Interviewer: The target is the bacterial large ribosomal subunit protein uL30: MWYLTDKKAKAMGKIRITQIRSQINRPKNQKLTLEALGLKKNQQSVEHEETPQIKGMVNKVKHLVKVENV

The starting nanobody, numbered sequentially along its chain, is: DVQLVESGGGLVQPGGSLRLSCAASGFTSSLLYMGWFRQAPGKEREFIGAINVIIGFTYYAVSEKGRFTISRDNSKNTLYLQMNSLRPEDTAVYYCAAQGRGSTDYSITTGMNYWGQGTLVTVSS

Computed backbone of the complex, before any changes:
């Protein structure tokens, strides 16, 4: 039982997000989004529950990351 | 290196409201998530909600049905839990929790690595 500000209870799967391109010289909103995902460096991977909030963040930086279901 | 202290617990009548506070200190710039959990006697700890402290996105357990609101005062490193329409089953020890950066698994419900001592909320029928 978990998730979301405005969603019904649902068990969420996890996704693994890997930064594949540098965030150097990227717009501030993209860097902030990567920071909010917990990413700082190329080749760093993090796992999150697949919530609408996480999916929205990934969409903003989809050209900088790779996403896998786990 | 990060300390969390809850306050604002107490006795409240059914249907009432209460606001809990969580003061964070130490290396708070390292935090990614802050959140609220509760534990009633004899029950497992229950997730209430959390906030991503970088961009302010909030996450709530569906069981709350909009009765609880999480907010944060960045200038004071303080997390709030506003509880409305309280019921006797909300009686529990309420915990503030936080998760720092540097982990590889950022589960909101199982990945919190800093915890406060808790504050007791009693809702009498």
């Amino acid at each position: 039982m978990w998730y979301l500000t405005d969603k019904k209870a649902k068990a969420m799967g996890k996704i693994r997000i890997t930064q594949i391109r540098s965030q150097i010289n990227r717009p501030k909103n993209q860097k902030l989004t990567l920071e909010a995902l917990g990413l700082k460096k190329n080749q760093q991977s993090v796992e999150h529950e697949e919530t609408p909030q996480i999916k929205g963040m990934v969409n903003k930086v989809k050209h900088l990351v790779k996403v896998e279901n786990v | 290196d990060v300390q969390l202290v809850e306050s604002g617990g107490g006795l409240v009548q059914p249907g009432g409201s209460l606001r809990l506070s969580c003061a964070a200190s130490g290396f708070t710039s390292s935090l990614l998530y802050m959140g609220w959990f509760r534990q009633a006697p004899g029950k497992e700890r229950e997730f209430i909600g959390a906030i991503n402290v970088i961009i302010g996105f909030t996450y709530y357990a569906v069981s709350e049905k909009g009765r609880f609101t999480i907010s944060r005062d960045n200038s004071k490193n303080t997390l709030y839990l506003q509880m409305n329409s309280l019921r006797p089953e909300d009686t529990a020890v309420y915990y503030c929790a936080a998760q720092g950066r540097g982990s590889t698994d950022y589960s909101i419900t199982t990945g919190m690595n800093y915890w406060g001592q808790g504050t007791l909320v009693t809702v009498s029928s």

Designer: Every structure and mutation effect here is predicted by computation, not measured.

Interviewer: The first design changes the binder's serine 107 to tyrosine in CDR3, where the serine hydrogen-bonds to target Glu49. Where does it stand relative to the start?

Designer: Far behind in predicted binding, with no reliable placement on the target. In this sequence, the loop may struggle to accommodate a large ring in place of a small hydrogen-bonding group.

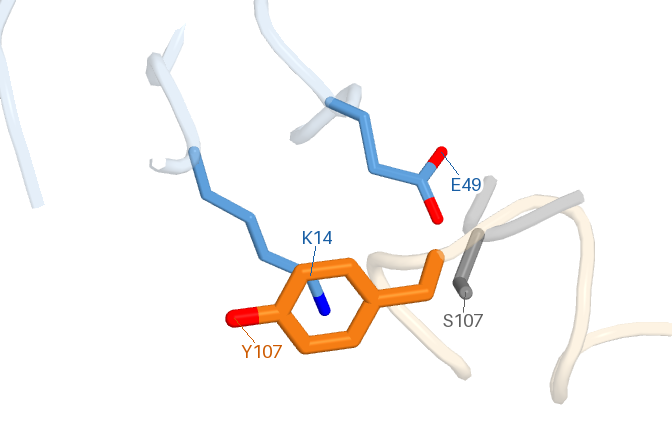
Serine 107 to tyrosine, overlaid on the earlier pose, with the old side chain gray, the new one orange, and target Lys14 and Glu49 blue. The close-ups each come from a single predicted structure, whose polar contacts are dashed; the text goes by what most predictions agree on, which may be fewer bonds.

Interviewer: Does glycine 100 to proline damage the interface? This CDR3 glycine has no lasting contact with the target.

Designer: No, predicted binding benefits, and this becomes the running best. Pro100 makes no lasting contact either, but binder Leu32 now touches target Gly38. Proline restricts the backbone, so it may steady the loop in a useful shape.

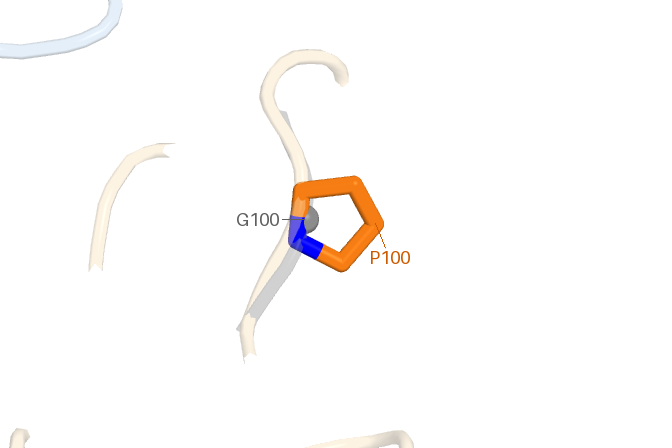
Glycine 100 to proline, with no target residue near enough to draw.

Interviewer: Binder Tyr106, in CDR3, rests against target Gly38, Val46 and His48 and shares a backbone hydrogen bond with Glu47. True or false: tyrosine 106 to isoleucine would outperform the running best.

Designer: False, it is predicted to underperform badly, and no dependable complex emerges. The smaller, branched side chain probably covers less of that patch, with nothing here to compensate.

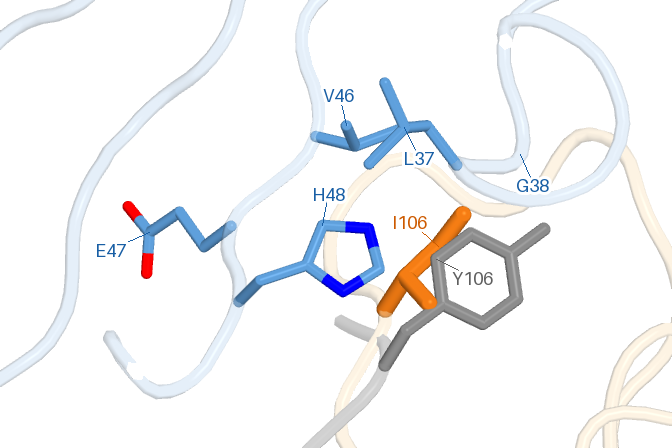
Tyrosine 106 to isoleucine, beside target Gly38, Val46, Glu47 and His48.

Interviewer: Next door, binder Asp105 forms a salt bridge with target Lys14 but also sits near Glu47. Does aspartate 105 to isoleucine give a stronger binder?

Designer: Yes, stronger as modelled, so Ile105 joins Pro100 in the running best. It lies against target Glu47, while binder Leu32 loses its Gly38 contact. Replacing repulsion between two negative charges with packing seems to outweigh the lost salt bridge.

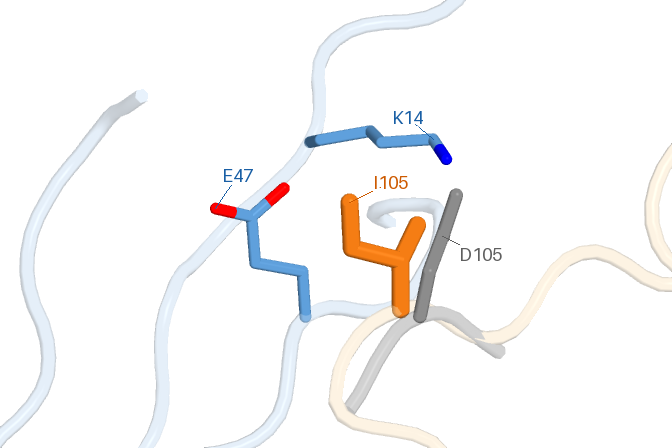
Aspartate 105 to isoleucine, beside target Lys14 and Glu47.

Interviewer: Now take isoleucine 54 to glutamate, threonine 104 to phenylalanine, tyrosine 106 to serine and serine 107 to aspartate. Binder Ile54, in CDR2, touches Leu32, Glu35 and Ala36 on a target helix. The others hydrogen-bond to the target strand at Glu47 and Glu49. Better or worse?

Designer: A much worse binder by prediction, with no settled position. The new acids might be repelled by target Glu35 and Glu49, but the four effects can't be separated.

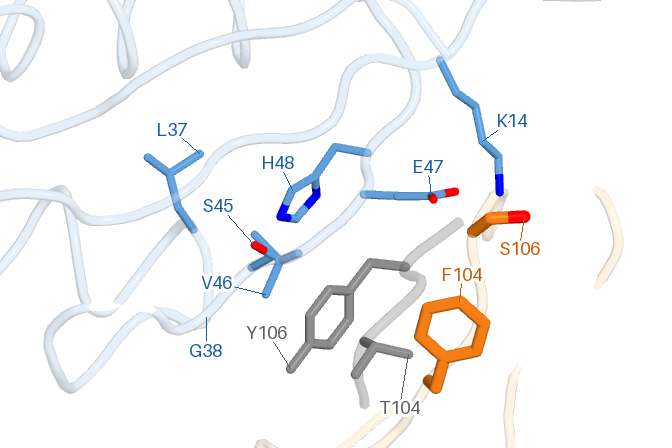
Tyrosine 106 to serine and threonine 104 to phenylalanine, overlaid on the earlier pose near target Val46, Glu47 and His48.

Interviewer: Another design combines asparagine 52 to leucine, isoleucine 54 to leucine, isoleucine 55 to phenylalanine and tyrosine 106 to isoleucine. Binder Asn52 hydrogen-bonds to the backbone of target Ala36, both isoleucines touch that helix, and Tyr106 meets the strand. Is it stronger than the running best?

Designer: No, it is computed to be far weaker, and its contacts are uncertain. Leucine can't make asparagine's side-chain hydrogen bond, which may add to the cost already seen at position 106.

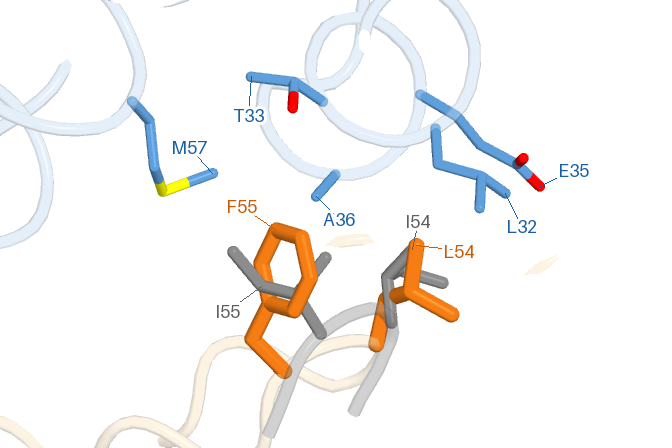
Isoleucine 55 to phenylalanine and isoleucine 54 to leucine, near target Leu32, Ala36 and Met57.

Interviewer: What about isoleucine 54 to leucine and isoleucine 55 to phenylalanine with threonine 104 to leucine and tyrosine 106 to proline? The first pair touches the target helix, and the second pairs with the backbone of target Glu47. Where does that stand?

Designer: Far behind the running best in the prediction, without a trustworthy arrangement. Proline lacks a backbone amide hydrogen and could disrupt the strand pairing, though any of the four may contribute.

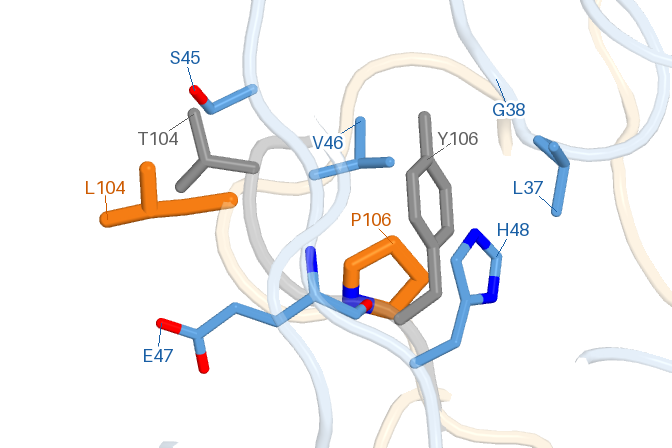
Tyrosine 106 to proline and threonine 104 to leucine, overlaid on the earlier pose near target Val46, Glu47 and His48.

Interviewer: With Ile105 now in the binder, does tyrosine 106 to isoleucine alone damage the interface? The tyrosine still covers target Gly38, Val46 and His48.

Designer: Yes, predicted binding suffers greatly. Ile106 keeps Val46, His48 and the backbone bond to Glu47, but misses Gly38. Binder Tyr33 also loses target His48, and binder Thr58 loses its hydrogen bond to target Gln53. Removing the ring may shift how the nanobody sits, with no new contact in return.

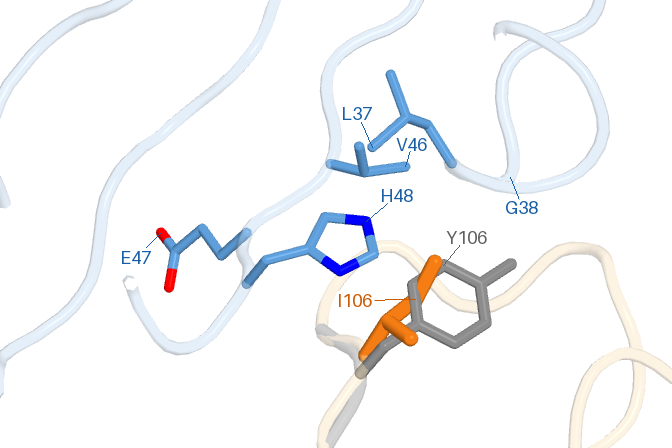
Tyrosine 106 to isoleucine, with target Gly38, Val46, Glu47 and His48.

Interviewer: Consider leucine 32 to tyrosine, isoleucine 54 to arginine, isoleucine 55 to alanine and threonine 104 to phenylalanine. The first three binder residues all touch target Ala36, and Thr104 pairs with target Glu47. True or false: this would outperform the running best.

Designer: False, it is expected to fall far short, and no clear binding mode appears. Enlarging two side chains and shrinking another plausibly spoils the fit around Ala36, but no single mutation can be blamed.

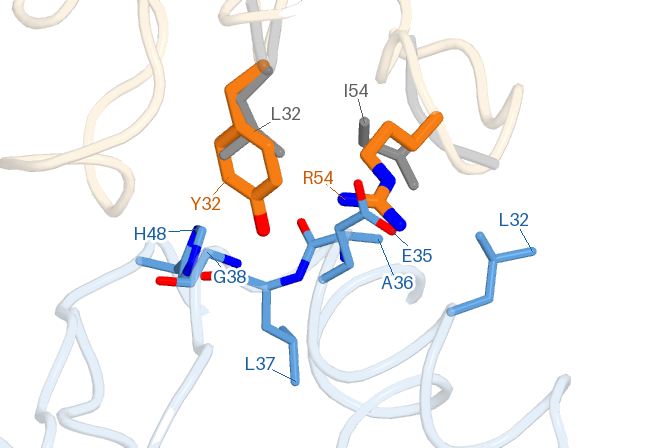
Leucine 32 to tyrosine and isoleucine 54 to arginine, overlaid on the earlier pose near target Glu35 and Ala36.

Interviewer: Take isoleucine 54 to arginine by itself, where the isoleucine touches target Leu32, Glu35 and Ala36. Is that a stronger binder?

Designer: No, a much weaker one as modelled. Arg54 stays against Glu35 and Ala36 and even forms a salt bridge with Glu35. However, it loses target Leu32, and binder Tyr33 parts from target His48. The charge pair apparently can't replace a compact, nonpolar fit.

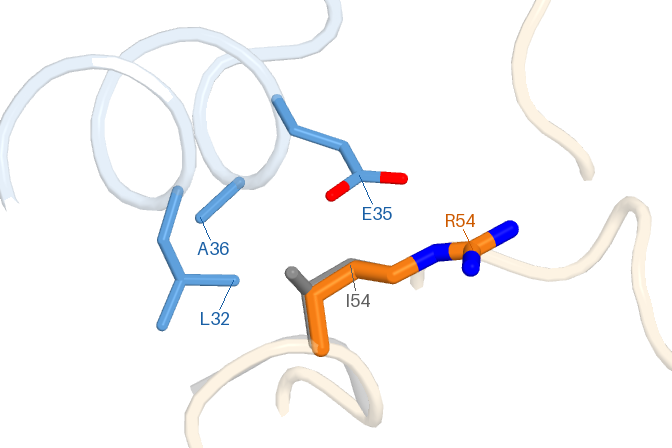
Isoleucine 54 to arginine, beside target Leu32, Glu35 and Ala36.

Interviewer: In CDR1, the binder's own Leu32 leans on target Ala36. Does leucine 32 to phenylalanine make a better or a worse binder?

Designer: A far worse one, by prediction, and it can't be placed with confidence. Both side chains are nonpolar, so the ring's size or shape is the likely problem.

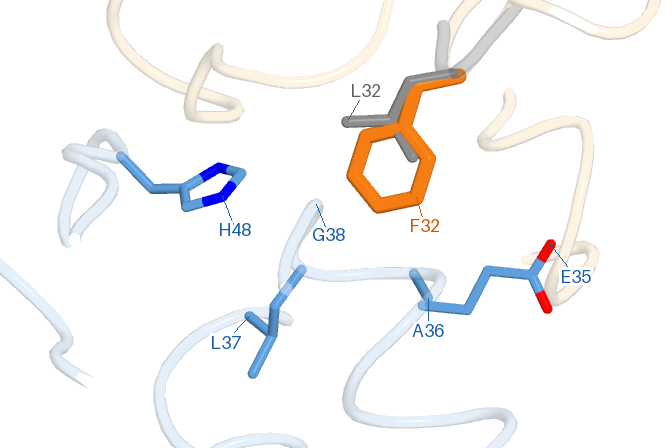
Leucine 32 to phenylalanine, overlaid on the earlier pose near target Ala36, Gly38 and His48.

Interviewer: Back to binder Ser107 and its hydrogen bond with target Glu49. Is serine 107 to aspartate stronger than the running best?

Designer: No, computed binding is far weaker, with no well-defined complex. A negative charge close to target Glu49 and Glu47 would probably be repelled.

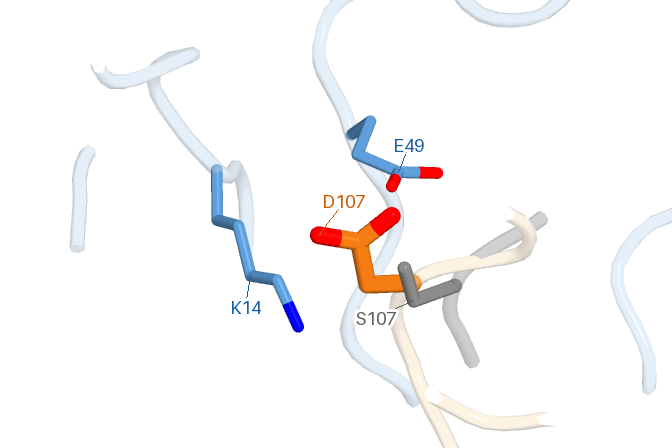
Serine 107 to aspartate, overlaid on the earlier pose near target Lys14 and Glu49.

Interviewer: Next come isoleucine 55 to leucine, arginine 101 to tyrosine, threonine 104 to asparagine and tyrosine 106 to threonine. Binder Ile55 touches target Leu32, Ala36 and Met57, Arg101 forms a salt bridge with target Glu35, and the other two pair with the strand. Where does this design stand?

Designer: Far behind in predicted binding, with its placement unresolved. Tyrosine can't keep the salt bridge and threonine offers less surface at 106, so several losses may add up.

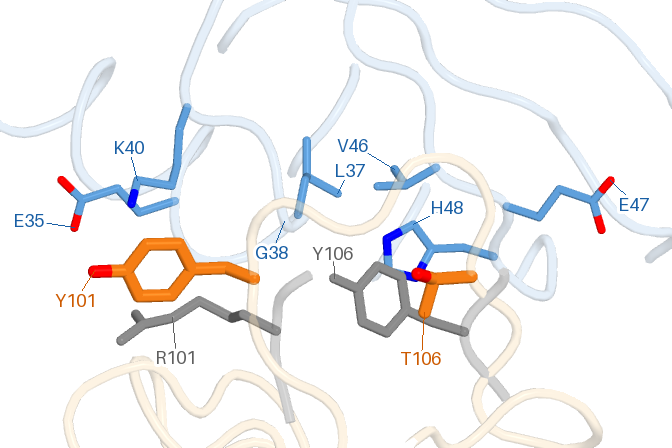
Tyrosine 106 to threonine and arginine 101 to tyrosine, near target Glu35, Lys40, Val46 and His48.

Interviewer: Does isoleucine 54 to leucine, on its own, damage the interface where that residue meets the target helix?

Designer: Yes, predicted binding suffers, though less than with arginine. Leu54 keeps target Glu35 and Ala36 but misses target Leu32. The two side chains are isomers, so isoleucine's branching close to the backbone seems to fit better.

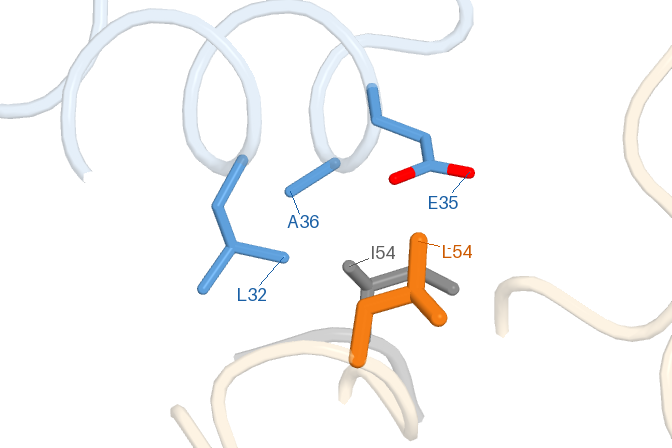
Isoleucine 54 to leucine, beside target Leu32, Glu35 and Ala36.

Interviewer: Binder Tyr33, in CDR1, lies against target His48 and hydrogen-bonds to it. True or false: tyrosine 33 to valine would outperform the running best.

Designer: False, it is predicted to underperform by a wide margin. Val33 makes no consistent target contact. It has no hydroxyl and is probably too short to reach the histidine.

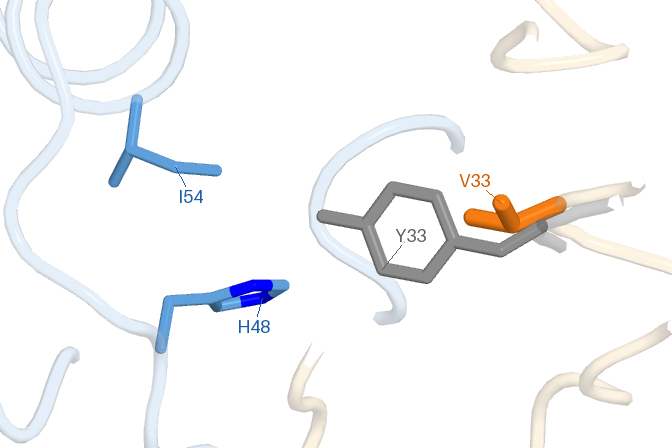
Tyrosine 33 to valine, near the target's His48 and Ile54.

Interviewer: Does tyrosine 106 to threonine alone give a stronger binder? It replaces the ring lying across target Gly38, Val46 and His48.

Designer: No, a far weaker one in the prediction, lacking a convincing bound position. A small polar side chain presumably gives up too much packing.

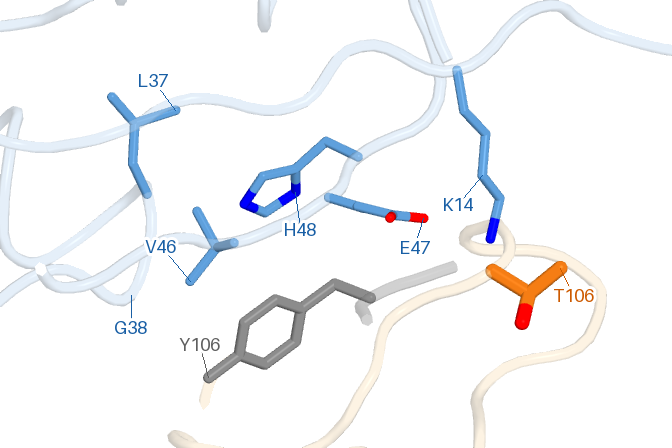
Tyrosine 106 to threonine, overlaid on the earlier pose near target Gly38, Val46 and His48.

Interviewer: Now combine valine 53 to threonine, tyrosine 106 to isoleucine, serine 107 to tyrosine and glycine 111 to asparagine. Binder Val53 and Gly111 have no lasting target contacts, while Tyr106 covers that same patch and Ser107 bonds to target Glu49. Better or worse?

Designer: A better binder as predicted, and all four mutations enter the running best. Ile106 keeps target Val46, His48 and the Glu47 backbone bond. Tyr107 spreads across target Lys14, Glu47, His48 and Glu49, hydrogen-bonding to Glu47. Thr53 and Asn111 make no steady contact. Elsewhere, binder Thr109 gains target Glu49 and Tyr59 gains target Trp2, while Tyr33 loses target His48 and Ile55 loses target Leu32.

Ile106 and Tyr107 each fare badly as single mutations. Perhaps the smaller residue at 106 lets the loop settle so that the new ring fits, but Thr53, Asn111 or the earlier Pro100 and Ile105 may also matter.

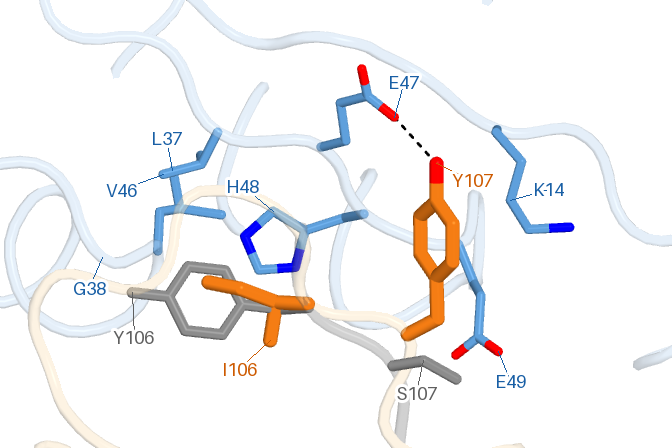
Tyrosine 106 to isoleucine and serine 107 to tyrosine, beside target Lys14 and Val46 through Glu49.

Interviewer: Which design is best overall?

Designer: That one, predicted to bind far better than the start, with a confidently modelled interface. It carries Thr53, Pro100, Ile105, Ile106, Tyr107 and Asn111: DVQLVESGGGLVQPGGSLRLSCAASGFTSSLLYMGWFRQAPGKEREFIGAINTIIGFTYYAVSEKGRFTISRDNSKNTLYLQMNSLRPEDTAVYYCAAQPRGSTIIYITTNMNYWGQGTLVTVSS

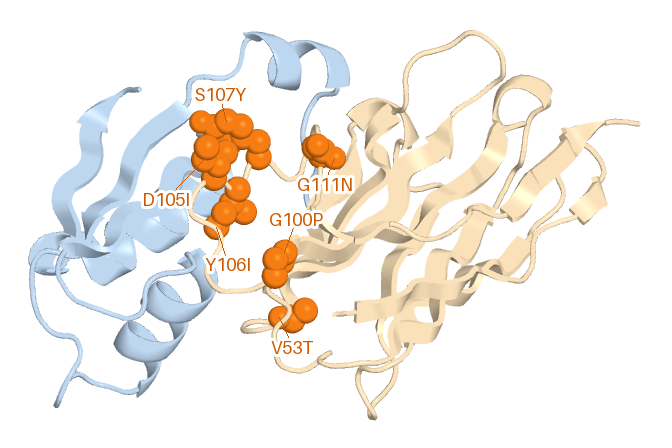
The whole final complex, with the target pale blue, the binder pale orange and side chains that differ from the start as orange spheres.

Interviewer: So what does this target want from a binder?

Designer: The predictions favor a CDR3 that runs along the target strand from Val46 to Glu49, with backbone hydrogen bonds from binder positions 104, 106, 108 and 109. They prefer proline to glycine at 100, and a nonpolar side chain to an acid at 105. Positions 106 and 107 are best judged together: tyrosine followed by serine works, as does isoleucine followed by tyrosine in the final combination.

At the target helix, they favor aliphatic side chains around Ala36, from binder Leu32, Ile54 and Ile55, alongside Asn52's hydrogen bond and Arg101's salt bridge to target Glu35. Binder Phe47, Tyr59, Tyr60 and Val62 supply aromatic and nonpolar surface for the target's first five residues.

They argue against acids beside the strand's glutamates, a bulky ring at binder position 32, and leucine or arginine at 54. They also disfavor shrinking binder Tyr33 or Tyr106 in isolation, although some of those residues' contacts appear dispensable when others are gained.